Q: The target is a ribonuclease P protein component from Oscillospiraceae: MKRAVTLKENYEFRRMYQKGASAVGGGMVVYCRKNRLDHNRLGITVSVKLGHAVVRNRARRRLREVYRLHTPQLKKGYDVVLVARGRTATCPWKDLNETFLRLCRKLDLLEAAE

The starting minibinder is: QSDIDIAARLALGAKDEDRVIAIAARGFHLMAEKGDRALRRMYRELDRRLRRAGKERYAEVLTATYREFIGQ

Predicted complex (target, then binder):
Amino acid sequence: MKRAVTLKENYEFRRMYQKGASAVGGGMVVYCRKNRLDHNRLGITVSVKLGHAVVRNRARRRLREVYRLHTPQLKKGYDVVLVARGRTATCPWKDLNETFLRLCRKLDLLEAAE
Amino acid sequence: QSDIDIAARLALGAKDEDRVIAIAARGFHLMAEKGDRALRRMYRELDRRLRRAGKERYAEVLTATYREFIGQ
Repeated sequence: MKRAVTLKENYEFRRMYQKGASAVGGGMVVYCRKNRLDHNRLGITVSVKLGHAVVRNRARRRLREVYRLHTPQLKKGYDVVLVARGRTATCPWKDLNETFLRLCRKLDLLEAAE
Repeated sequence: QSDIDIAARLALGAKDEDRVIAIAARGFHLMAEKGDRALRRMYRELDRRLRRAGKERYAEVLTATYREFIGQ
């Protein structure tokens, strides 16, 4: 199931930016905000300044995959925006995953383990 | 201009340096879509306002975020 939200929706992005909780790591920034749905929605932001199209597409793909792999661990009912940083495309895969989970834990986005 | 004013208000009210990074990372993304001139203007205005408010650590964090953003 695809749950991507583009950041071209100025009103949703502005609300997230102004009112969403955020956490910062070396390979990404995570924003989140409760929604009124029974599922999560994902947005990914990759700056044109990050590099050429190949680099930007890799960063976007790595963030989408990190999110997808950990979806079963996430609480439902949140909009989540992942913002690429300079290291998103190139940092070790292990570090990117650990960062995502650490930031999600800081934001209380993880389901309790059973 | 309203994007710069919003970013400045959020950064001036930020509770810690990580919040400044988050604000800057998204704000620079928004301005970069408008062009290099808009991006530089946002950086310069945020830096000036943070320093005028005595928030020099936040201004340093903003600068580091900007340099990462532009590849320097």

Where do they meet?

A: The target's site spans helix residues such as R14, Y17 and Q18, strand residues including S22, V24, Y31, T45 and V83, and loops bearing S47, K49, R85 and G86. All structures and binding effects here are computed, and none is measured. Each step makes swaps in the template, the best binder so far, and is compared with it.

Q: What does L10Q do?

A: Predicted binding is reduced. The binder's L10, in helix 1, lies against target Y17, and with glutamine the model finds no reliable placement for the binder. A polar amide probably suits that ring less well than leucine does.

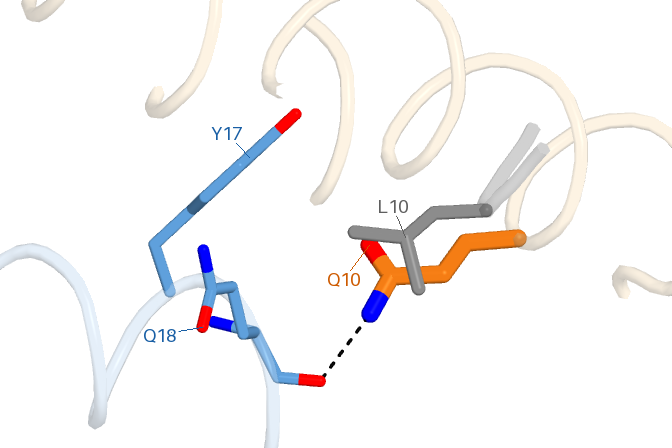
L10Q beside target Y17 and Q18, with the old side chain gray, the new one orange and target residues blue. Here and below, any dashes link polar atoms that lie close in one sampled model; a bond that most other predictions lack is treated as absent in the text.

Q: And I23Y, H29Q and E68Y together?

A: The modelled interface deteriorates. In the template, I23 meets target Y17, H29 rests on target T45 and S47, and E68 forms a salt bridge with target R85. The variant's position is uncertain, and no single swap can be blamed.

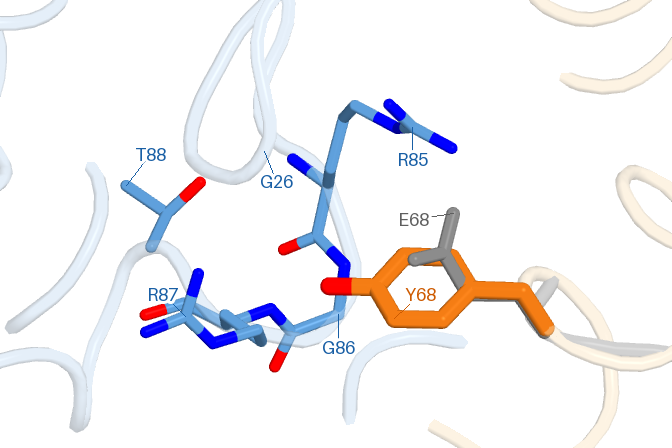
E68Y overlaid on the template's pose, near target R85 and G86.

Q: What about I23V, R26L and F69V?

A: A large predicted gain, making this the template. In binder helix 2, V23 keeps a backbone hydrogen bond to target Y17 and adds one to Y31. L26 gives up arginine's bond to target T45 and nestles against Y17, Y31 and V83. V69 only grazes target S47 and K49, where phenylalanine packed. Smaller, uncharged side chains may seat better, though the three swaps share the credit.

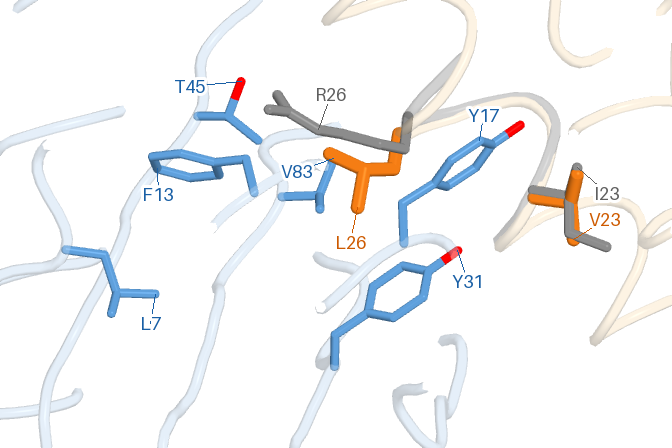
R26L and I23V among target F13, Y17, Y31, T45 and V83.

Q: How do I6F, H29D and R52E fare?

A: Predicted binding is about unchanged, so the template stays. F6 leans on target Q18 as isoleucine did. D29 loses histidine's contact with target V83 but hydrogen-bonds to T45 and still to the S47 backbone. Binder position 52 has no lasting contact either way.

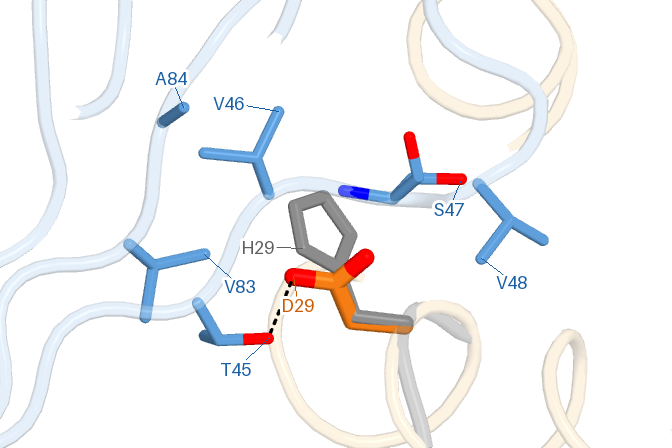
H29D near target T45, S47, V83 and A84.

Q: Suppose the swaps are D3W, I6Y and L26M?

A: That is expected to reduce affinity sharply. W3 trades a salt bridge with target R14 for packing on R14 and Y17, while Y6 stays on target Q18. M26 reaches target V81 instead of V83, and binder V23 loses its bond to target Y31. The lost polar links may matter, but none is isolated.

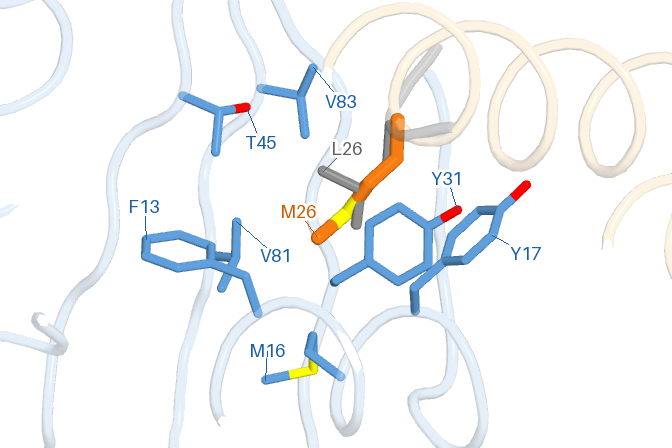
L26M among target Y17, Y31, V81 and V83.

Q: What happens with A7I, R19Y and D36W?

A: The binder is far less likely to bind, by the model, and has no dependable pose. The swaps enlarge a residue touching target Y17, replace the arginine bonded to target S22, and remove the acid paired with target K49. Any could contribute.

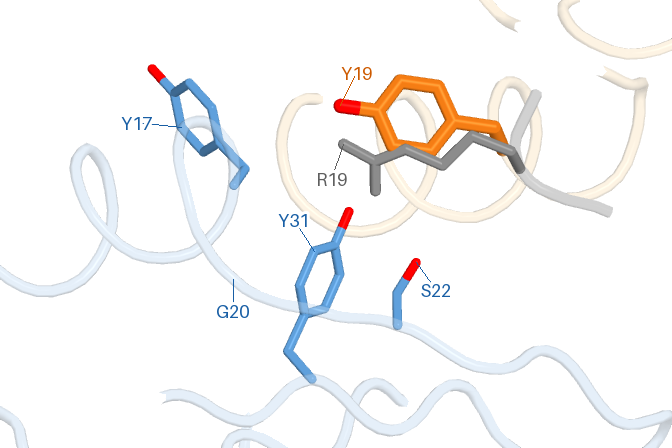
R19Y near target Y17, G20, S22 and Y31.

Q: And G27Q alone?

A: A predicted loss. Glycine hardly reaches target Y17, whereas glutamine packs and hydrogen-bonds there. Meanwhile, binder A7 loses contact with that tyrosine and binder V23 loses its bond to it. The added bulk may shift helix 2, though the contacts don't settle the cause.

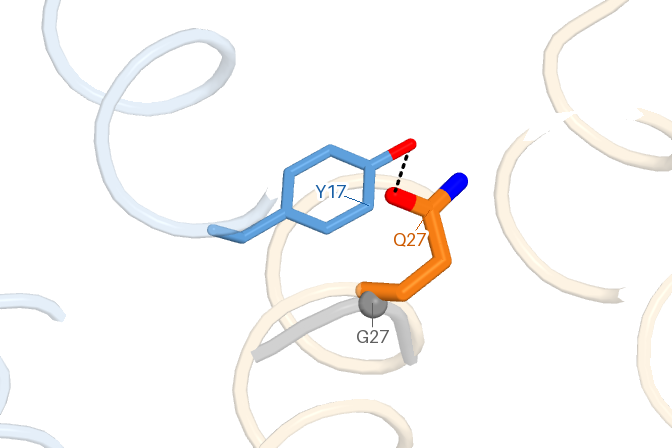
G27Q beside target Y17.

Q: What follows from D18A, I21V and E68R?

A: Predicted binding falls steeply, and the pose becomes uncertain. Binder D18 and I21 both cover target V24, and both shrink. R68 puts a positive charge where glutamate paired with target R85, so repulsion is one plausible contributor.

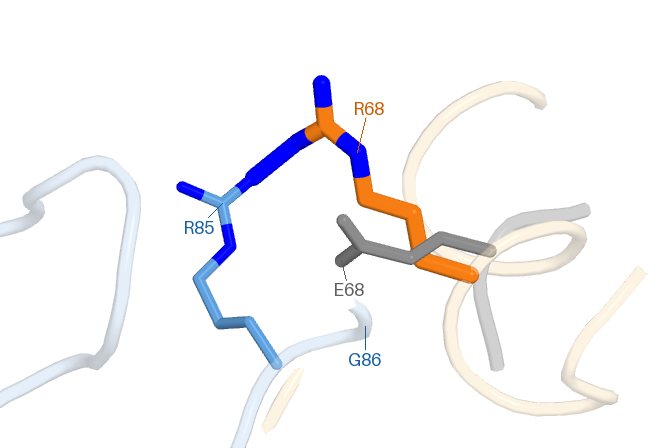
E68R near target R85 and G86.

Q: How about L26G?

A: The modelled interface improves, and this becomes the template. Leucine's packing on target Y17, Y31 and V83 goes, but the glycine backbone hydrogen-bonds to Y31. Binder D3 and L10 gain contacts with target Q18, and binder L30 with target R14, while binder A7, L10 and V23 lose links to target Y17. Removing the side chain seems to let the helices settle differently against the aromatic patch.

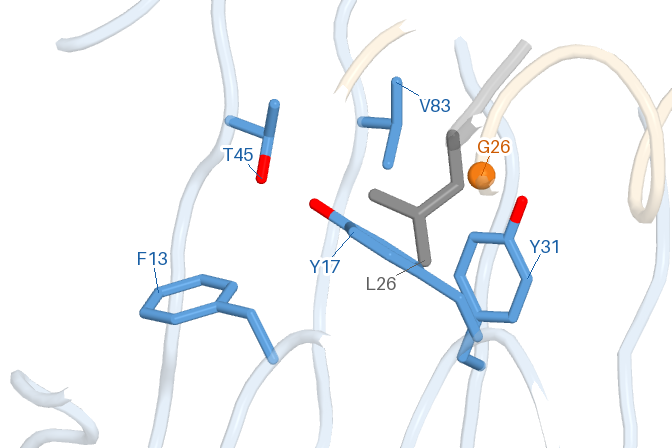
L26G among target F13, Y17, Y31, T45 and V83.

Q: What do A25I, E68W and G71H bring?

A: A large predicted loss. I25 gains packing on target V29 and V83, and H71, like glycine, merely brushes target K49. W68 still lies on target R85 and G86, but without glutamate's salt bridge or hydrogen bond. Binder V69 also loses its backbone bond to target S47. Added packing apparently cannot replace these polar links.

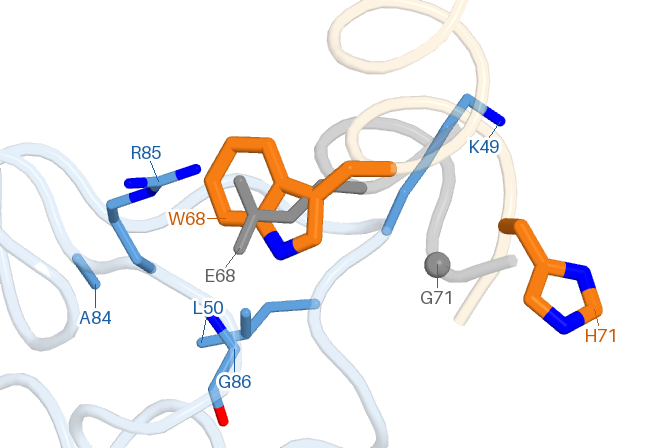
E68W and G71H near target K49, R85 and G86.

Q: And I21M?

A: Predicted binding holds about level, and the template is kept. Methionine covers target V24 as isoleucine does, suggesting either greasy side chain serves.

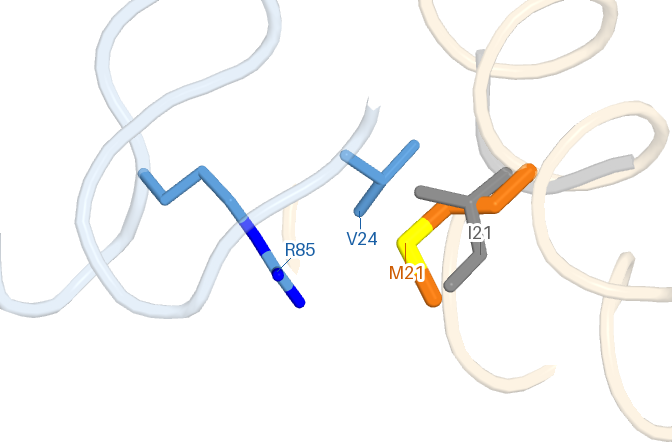
I21M near target V24 and R85.

Q: What of A22I, L30R and E68M?

A: The modelled interface deteriorates badly, leaving no trustworthy pose. Binder A22 sits against target Y31, where isoleucine may crowd. R30 brings positive charge toward target R14, and M68 cannot form a salt bridge with target R85. These effects can't be separated.

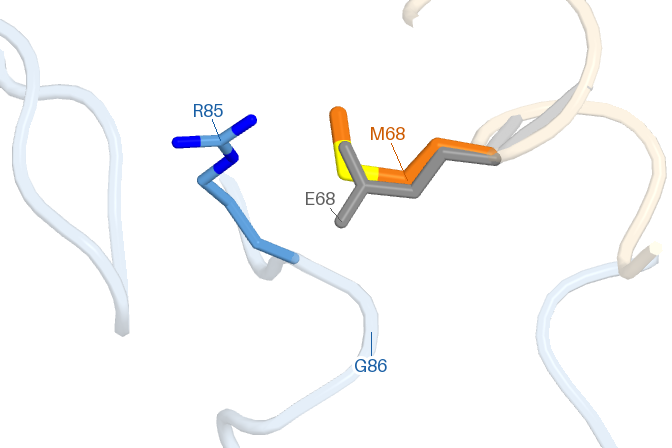
E68M overlaid on the template's pose, near target R85 and G86.

Q: What does E68Y do by itself?

A: It is expected to reduce affinity. Tyrosine in binder helix 4 still touches target R85, but the salt bridge and the bond to the target's G86 backbone vanish. Binder H29 also slips off target V83. This single swap suggests the loop favors a carboxylate over an aromatic ring.

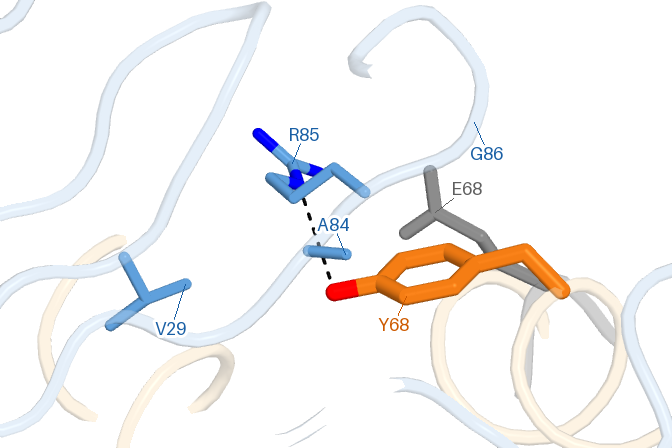
E68Y near target A84, R85 and G86.

Q: And D18A, E68V and V69T?

A: Predicted binding is greatly reduced. A18 scarcely reaches target V24, V68 largely lets go of target R85 and G86, and T69 lacks valine's backbone bond to target S47. Binder D3 loses its bond to target Q18 too, so several areas loosen at once.

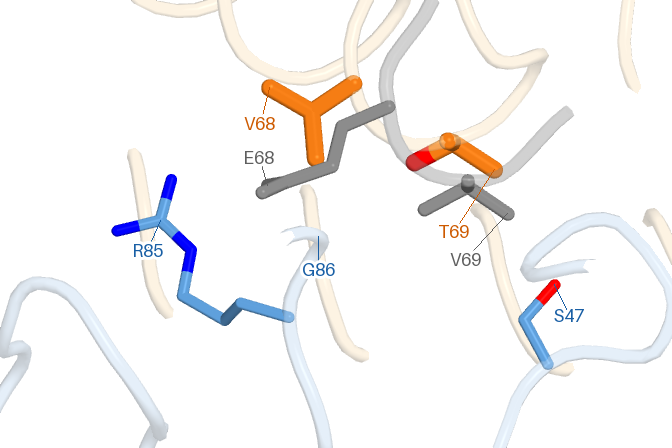
E68V and V69T near target S47, R85 and G86.

Q: What about R19Y by itself?

A: By the model, this is much less likely to bind. Arginine hydrogen-bonds to target S22, which tyrosine only skims, and binder D3 again loses its bond to target Q18. Arginine's long, flexible reach probably helps anchor this end of helix 2.

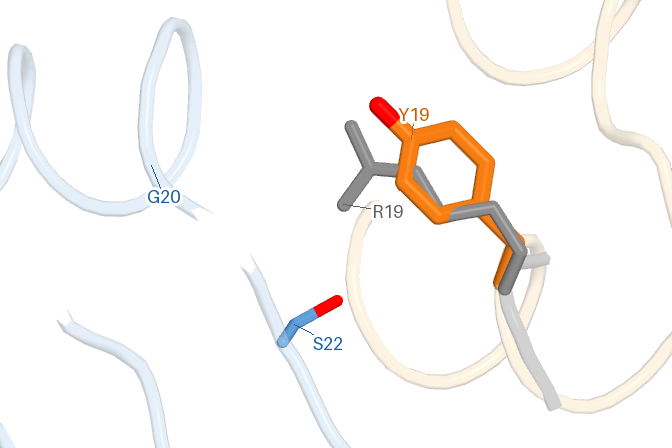
R19Y near target G20 and S22.

Q: How do H29A, M42L and I70T compare?

A: There is little predicted change, so they aren't adopted. A29 touches target Y17 instead of T45, S47 and V83. T70 mostly releases target K49, binder A22 stops packing on target Y31, and binder position 42 has no steady contact. The contacts don't explain why this costs so little.

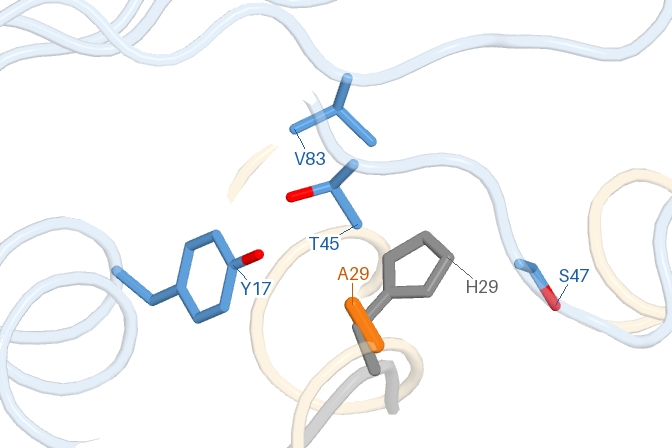
H29A with target Y17, T45, S47 and V83.

Q: And R19A, A25D and G71A?

A: A heavy predicted loss, with no convincing pose. Alanine cannot make arginine's bond to target S22, and D25 brings a charge near target Y31 and its nonpolar neighbors. Binder position 71 had only fleeting contact with target K49. The first two swaps are the likelier causes.

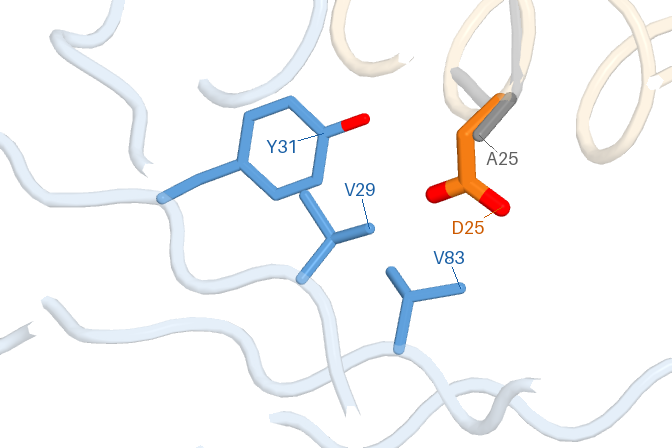
A25D overlaid on the template's pose, near target V29, Y31 and V83.

Q: Which design comes out best?

A: The one carrying I23V, R26G and F69V, with a confidently modelled interface and predicted binding far better than the start's: QSDIDIAARLALGAKDEDRVIAVAAGGFHLMAEKGDRALRRMYRELDRRLRRAGKERYAEVLTATYREVIGQ

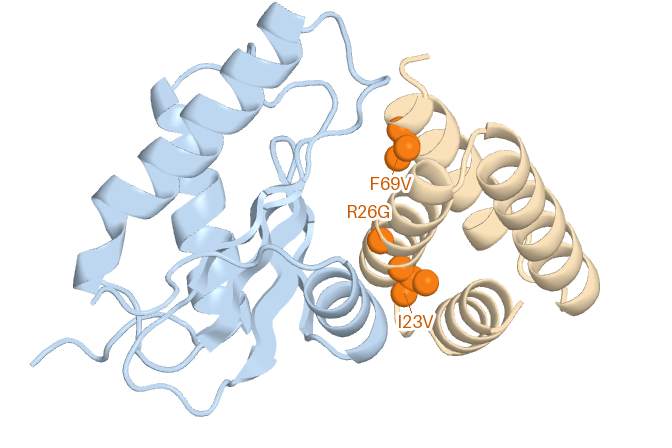
The final complex, with the target pale blue, the binder pale orange and side chains that differ from the start as orange spheres.

Q: What does this target want from a binder?

A: The predictions favor a helix with small residues facing target Y17 and Y31: glycine at binder positions 26 and 27 and, less certainly, alanine at 22. Around these, they favor nonpolar side chains, with leucine at 10 and isoleucine or methionine at 21 over target V24. Valines at 23 and 69 belong to the best design but are never tested singly.

The best-supported polar anchors are binder R19, bonded to target S22, and binder E68, paired with target R85 and G86. Binder D3 and D36 also pair with target R14 and K49, though only grouped swaps probe them. Binder position 29 appears tolerant. The predictions argue against tyrosine at 19 or 68, glutamine at 10 or 27, and trading charge pairs for bulk.